A binder for this site on the DUF3791 domain-containing protein from Bacteroidales faces a mixed chemical problem. The target's helices set acidic side chains beside aliphatic and aromatic ones, so a partner has to cover nonpolar surface without leaving charges buried and unpaired. The starting point is a 69-residue helical minibinder. All structures described here, and all gains and losses in binding, are computational estimates rather than measurements.

Target sequence: MTSKLTPEQRQLLKDELSVEIAGYLVDDFKLSPQEAIDVLYTSETFERLQDDATGLYYQSPGYVYSFLQNELKNARVE

Starting binder: QSIEDLSAEELIRLLRQVARNSRGAYGPLAEAIARIGERNPERAAEKARKLIARFPEFRELVMRELRRQ

Predicted starting complex, target first:
């Protein structure tokens, strides 16, 4: 199910989320800025965000970030 | 002279240069902000300034492109 937004509009929403989440990672995980950005852009959460079928681009930065936080906890434990 | 004195459009132009020239993850970040700037330069500049303040390495990349001017 895709939204009525254009691909360009969806990309803008994804870009805004990515920028906000990058800031959250630096604050929460005490990573270097470069590590935080690498983590974001290689994450499964980011892949889902890019996948229009998920609709994550409609969600708040905090909601999407919660998926990334869980992903990082699971990767660290396992 | 300083990043704080740049117009939104000047800052976005530098971010496109950062995206083009940088190695590593800062390229995608700069590109994302520049795309936001295509629709709303002032909004993109606000986001960029916040990240520049928090990410010293990103600030340095932007300053490097500014010095090439």
């Amino acid at each position: 199910m895709t939204s009525k937004l254009t691909p360009e509009q969806r990309q803008l929403l994804k870009d805004e989320l990515s920028v906000e989440i990058a800031g959250y990672l630096v604050d929460d995980f005490k990573l270097s800025p470069q590590e935080a950005i690498d983590v974001l852009y290689t994450s499964e959460t980011f892949e889902r965000l890019q996948d229009d079928a998920t609709g994550l681009y409609y969600q708040s930065p905090g909601y999407v970030y919660s998926f990334l936080q869980n992903e990082l906890k699971n990767a660290r434990v396992e | 002279q300083s990043i704080e004195d740049l117009s939104a459009e000047e800052l976005i132009r530098l971010l496109r240069q950062v995206a083009r020239n940088s190695r590593g993850a800062y390229g995608p970040l700069a590109e994302a902000i520049a795309r936001i700037g295509e629709r709303n330069p002032e909004r993109a500049a606000e986001k960029a300034r916040k990240l520049i303040a928090r990410f010293p390495e990103f600030r340095e990349l932007v300053m490097r492109e500014l010095r090439r001017q």

## Step 1: R39P/F55R

Per the model, binding after R39P/F55R moves downward relative to the starting design. Neither binder has a reliable placement on the target, so contacts cannot explain the loss. Proline may disturb the end of binder helix 2, and arginine puts a charge at a formerly nonpolar loop position.

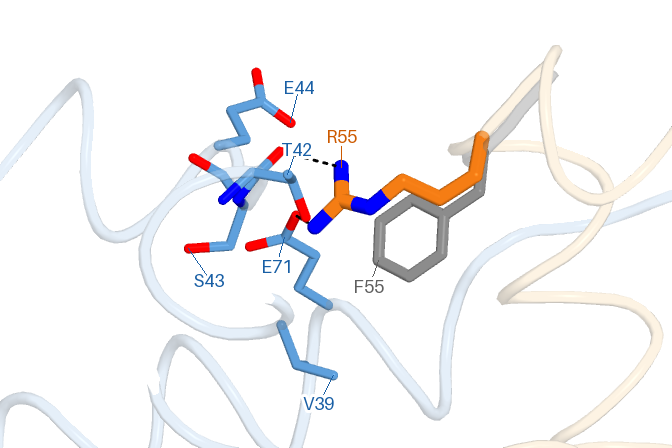
F55R near target Val39, Thr42 and Glu44, with the old binder laid onto the new pose (old side chain gray, new one orange, target residues blue). Throughout, dashed lines are the polar contacts of just the one model drawn; the text goes by what most predictions agree on, which may be fewer bonds.

## Step 2: R43F

Were the starting binder to take on R43F, the predicted result would be a loss of binding. Helix 3 trades a positive charge for an aromatic ring, which may suit an acidic target less well, but neither complex is defined well enough to tell.

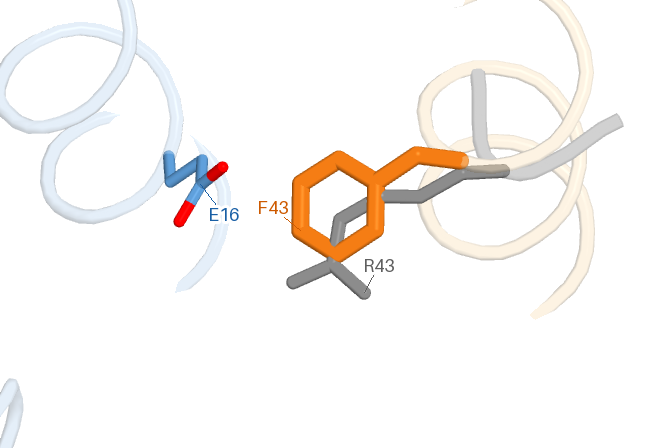
R43F and target Glu16.

## Step 3: A25S/E46R

With A25S/E46R, the binder's modelled hold on the target tightens, and this variant becomes the running best. A defined complex now emerges. In binder helix 2, Ser25 rests against target Ile37 and Asp38 and hydrogen-bonds to the latter, which an alanine side chain cannot do. Binder Arg46, in helix 3, makes no lasting contact, although the charge reversal may help near an acidic surface. Neither mutation is tested alone.

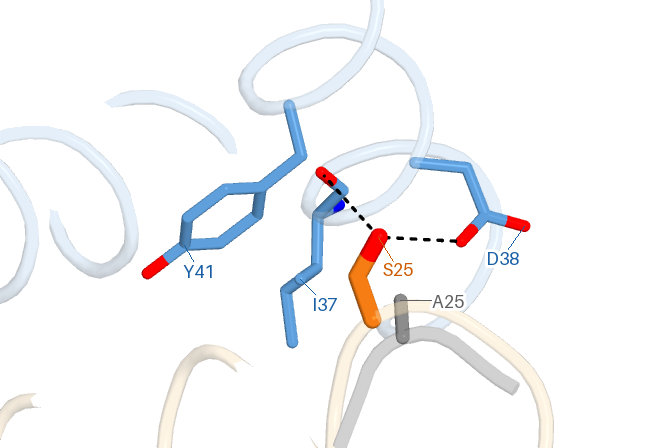
A25S beside target Ile37, Asp38 and Tyr41.

## Step 4: Y26R/L29F/K47L

With Y26R/L29F/K47L introduced, computed affinity falls sharply. In the running best, binder Tyr26 lies against target Gln34 and Ile37, and binder Leu29 meets target Val19. From helix 3, Lys47 also touches that valine and forms salt bridges with target Glu16 and Glu20. Leucine cannot replace those ion pairs, although either helix 2 mutation could also explain why the variant has no clear binding mode.

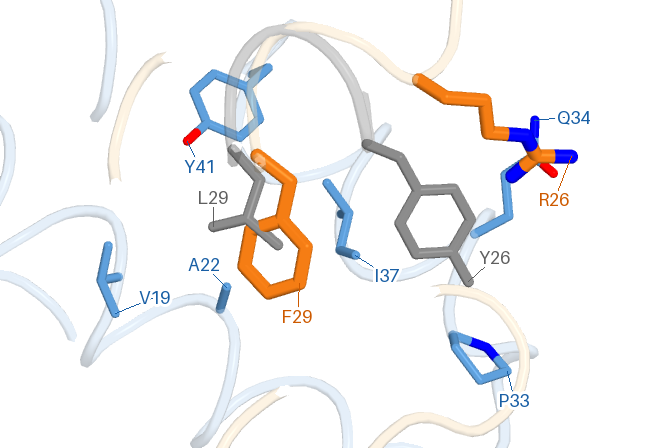
L29F and Y26R on the earlier pose, with target Val19, Gln34 and Ile37.

## Step 5: I36H/R43N

Calculations indicate that I36H/R43N strongly disfavors complex formation. Binder Ile36, in helix 2, had nestled among target Leu12, Asp15 and Glu16, while binder Arg43 formed a salt bridge with that glutamate. Histidine is more polar than isoleucine, and asparagine is short and neutral, so both may undermine this patch. The variant cannot be placed with confidence.

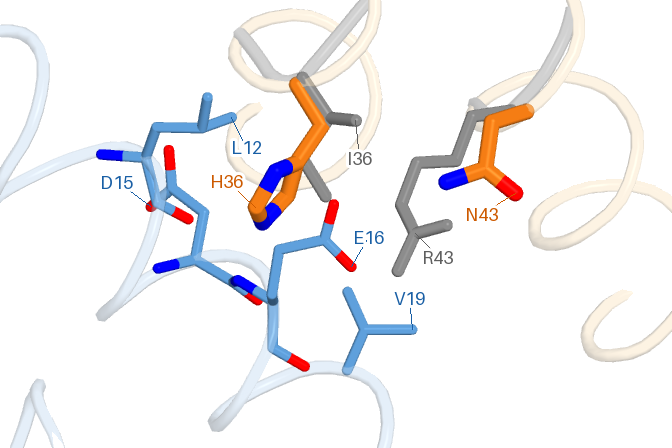
I36H/R43N on the earlier pose, with target Leu12, Asp15, Glu16 and Val19.

## Step 6: A32K/R43K

Modelling suggests that, upon A32K/R43K, the binder loses much of its affinity. Its position on the target also becomes uncertain. Ala32 of binder helix 2 had sat against target Asp15, where lysine offers a complementary charge but may lack room. At binder position 43, lysine keeps the charge that paired with target Glu16 but alters its reach and geometry.

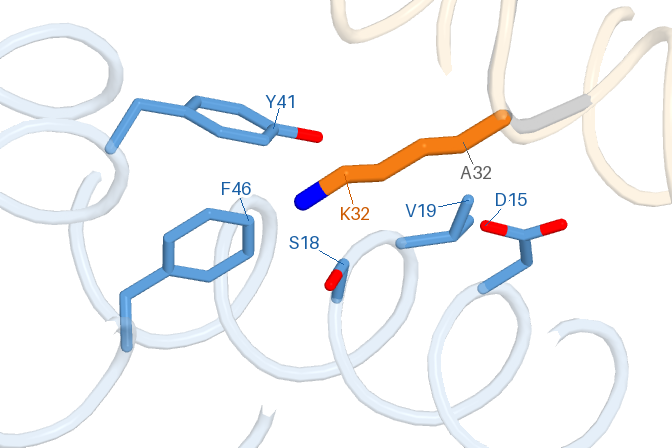
A32K on the earlier pose, with target Asp15, Ser18 and Val19.

## Step 7: R23A/Y26E

Predicted binding after R23A/Y26E moves far below that of the running best, and no dependable complex remains. Binder loop residue Arg23 had only grazed target Gln34, whereas binder Tyr26 covered both Gln34 and Ile37 of the target. As in step 4, a charged residue replaces the ring, which suggests that the tyrosine's packing matters, though neither step isolates it.

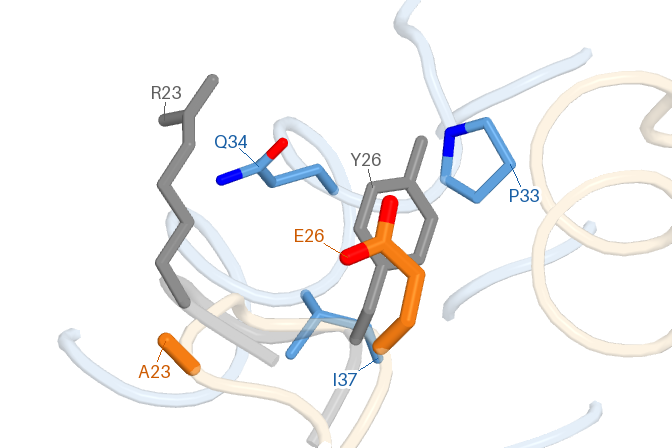
R23A/Y26E near target Pro33, Gln34 and Ile37.

## Step 8: N40H

Were the binder to take on N40H, the expected result would be a large loss of binding. Asn40 lies in the binder loop between helices 2 and 3 and has no persistent target partner, so contacts do not explain why the complex becomes ill-defined. Asparagine may support a turn that histidine adopts less readily.

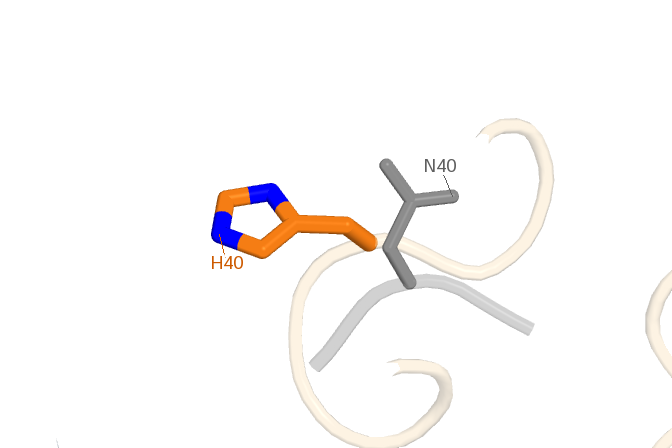
N40H, with no target residue close enough to be drawn.

## Step 9: R23P/S25R/A32G

With R23P/S25R/A32G, the binder's computed hold loosens greatly, leaving no settled arrangement. Binder Arg23 had little contact to lose, but S25R replaces the small hydrogen-bonding partner of target Asp38 with a much longer side chain. A32G removes the methyl group facing target Asp15 and may destabilize helix 2. These effects cannot be separated here.

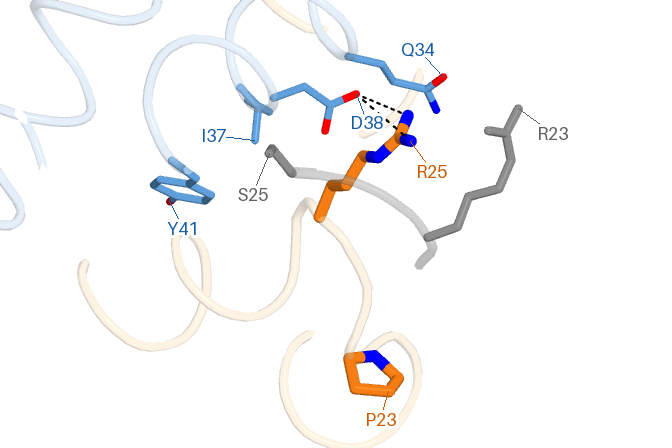
S25R and R23P near target Gln34, Ile37, Asp38 and Tyr41.

## Step 10: A32I

With A32I introduced, predicted affinity falls steeply. This mutation alone leaves the binder without a credible placement. Isoleucine is bulkier than alanine and branches close to the backbone, so it probably prevents the close approach of helix 2 to target Asp15. A need for a small, helix-favoring residue would also fit the lysine and glycine variants.

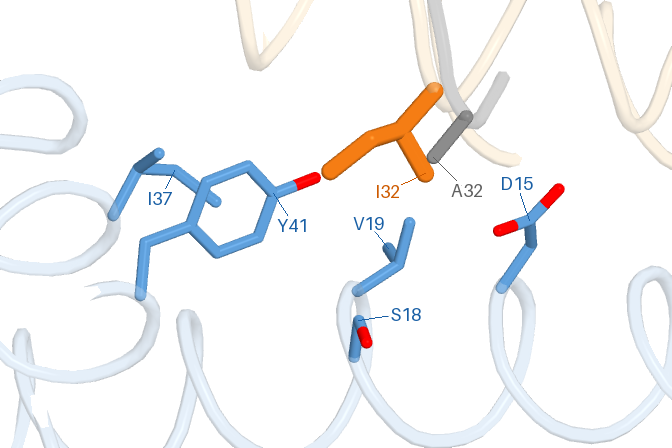
A32I among target Asp15, Ser18, Val19 and Tyr41.

## Step 11: R20E/K50S

Calculations indicate that R20E/K50S disfavors complex formation. Neither Arg20 in binder helix 1 nor Lys50 in helix 3 consistently touches the target, so direct contacts do not account for the loss or for the variant's uncertain placement. Both mutations make the binder less positive, which may weaken long-range attraction to the acidic site.

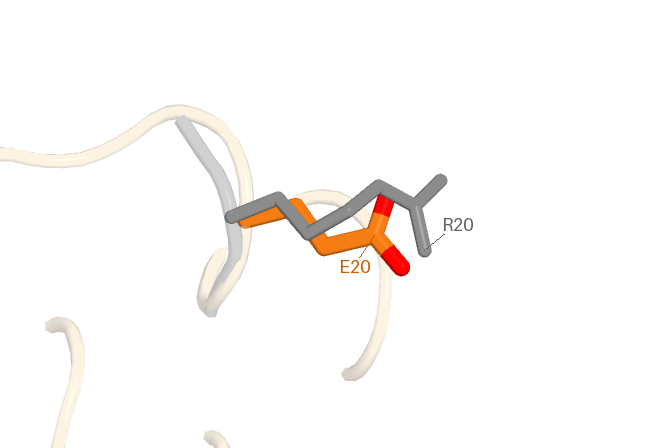
R20E, with no target residue within drawing range.

## Step 12: F55I

Modelling suggests that, upon F55I, the binder gains a great deal of affinity, and the mutation joins A25S/E46R in the running best. Binder Phe55 had leaned on target Val26 and Ile37; isoleucine keeps both and also reaches target Pro33. The branched aliphatic side chain appears to fit this nonpolar patch better than a flat ring. Elsewhere, binder Tyr26 gains a hydrogen bond to the backbone of target Gln34, while binder Arg43 gives up its packing against target Glu16.

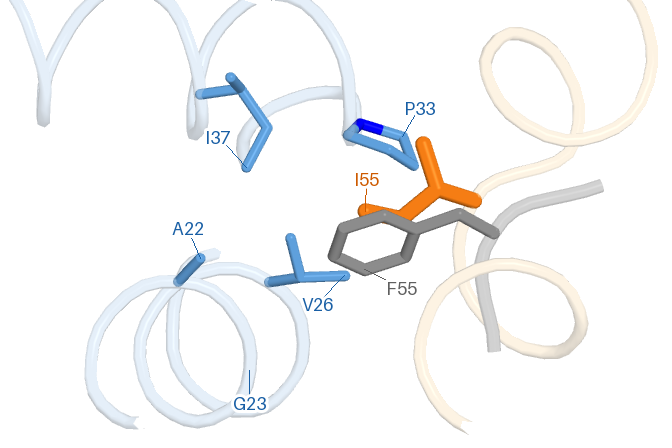
F55I with target Val26, Pro33 and Ile37.

## Step 13: R23P/P28R/E31R

Per the model, binding after R23P/P28R/E31R moves upward, and all three mutations are carried forward. In binder helix 2, Pro28 had rested on target Tyr41. Arg28 preserves that contact and adds a hydrogen bond to the tyrosine's backbone. Binder positions 23 and 31 have no stable target contact before or after. The new bond is a plausible contributor, but added positive charge or a stiffer loop could share the credit.

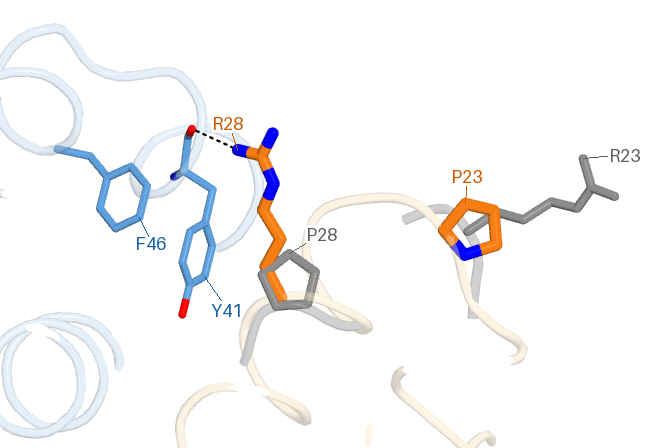
P28R and R23P with target Tyr41 and Phe46.

## Step 14: S25F/R35Q

With S25F/R35Q, the binder's predicted hold loosens drastically, and its orientation is unresolved. In the running best, binder Ser25 fits against target Ile37, Asp38 and Tyr41; phenylalanine cannot keep its hydrogen bond to the aspartate and may crowd the space. Further along helix 2, binder Arg35 contacts target Gln11 and forms a salt bridge with target Asp15, which neutral glutamine cannot reproduce.

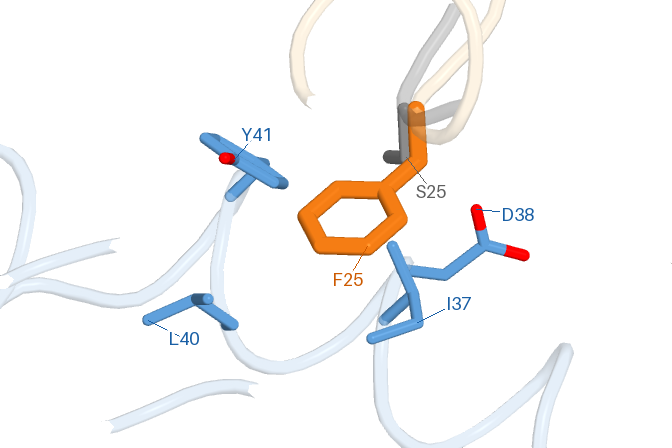
S25F on the earlier pose, with target Ile37, Asp38 and Tyr41.

## Step 15: R28E/A32I/I33F

With R28E/A32I/I33F introduced, modelled affinity falls markedly, and no trustworthy complex is obtained. Glutamate replaces the binder arginine that bonded to target Tyr41, and phenylalanine enlarges binder Ile33, a helix 2 partner of target Val19. A32I was already very costly alone, so this result says little about the other two mutations.

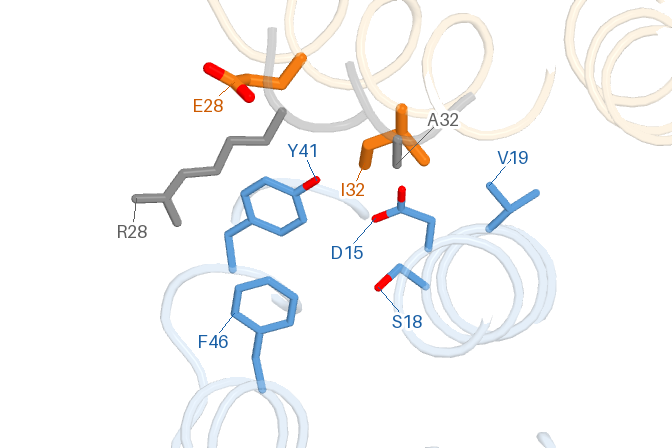
A32I and R28E with target Asp15, Val19 and Tyr41.

## Step 16: R35E

Calculations indicate that R35E strongly disfavors complex formation. The binder arginine that lay along target Gln11 and paired with target Asp15 becomes a carboxylate, and the binding mode is no longer clear. The likely cause is the exchange of a salt bridge for repulsion between like charges.

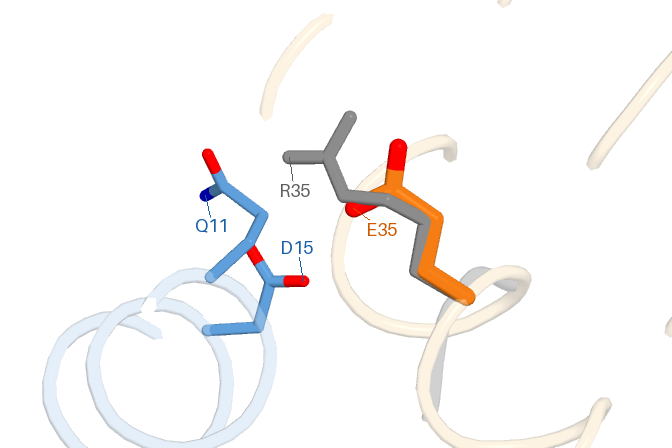
R35E on the earlier pose, with target Gln11 and Asp15.

## The final design and what the target favors

The best design by predicted binding comes from step 13. It carries R23P/A25S/P28R/E31R/E46R/F55I, ranks far above the start and has a confidently modelled interface.

Final binder: QSIEDLSAEELIRLLRQVARNSPGSYGRLARAIARIGERNPERAARKARKLIARIPEFRELVMRELRRQ

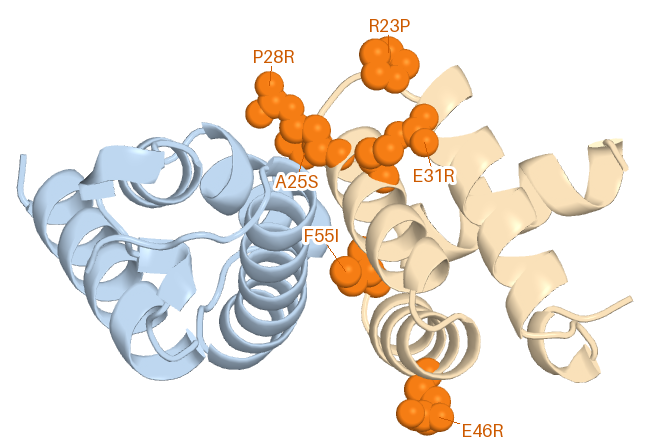
The whole final complex, with the target pale blue, the binder pale orange and side chains that differ from the start as orange spheres.

The predictions favor an interface carried mainly by binder helix 2, with small residues where the fit appears tight: serine at position 25 to hydrogen-bond with target Asp38, and alanine at 32 against target Asp15. Larger side chains supply the packing around them. Binder Tyr26 covers target Gln34 and Ile37, binder Arg28 and Leu29 meet target Tyr41, and binder Ile33 and Ile36 share target Val19. At binder position 55, isoleucine is preferred to phenylalanine for the patch formed by target Val26, Pro33 and Ile37.

The predictions also favor positive side chains opposite the target's carboxylates. Binder Arg35 pairs with target Asp15, binder Arg43 with target Glu16, binder Lys47 with target Glu16 and Glu20, and binder Arg54, which is never varied, with target Asp27.

Single mutations argue against bulk at binder position 32, an acid at 35, histidine at 40 and phenylalanine at 43. Combined mutations suggest, less firmly, avoiding large residues at 25, charged replacements for Tyr26 and a reduction in the binder's positive charge.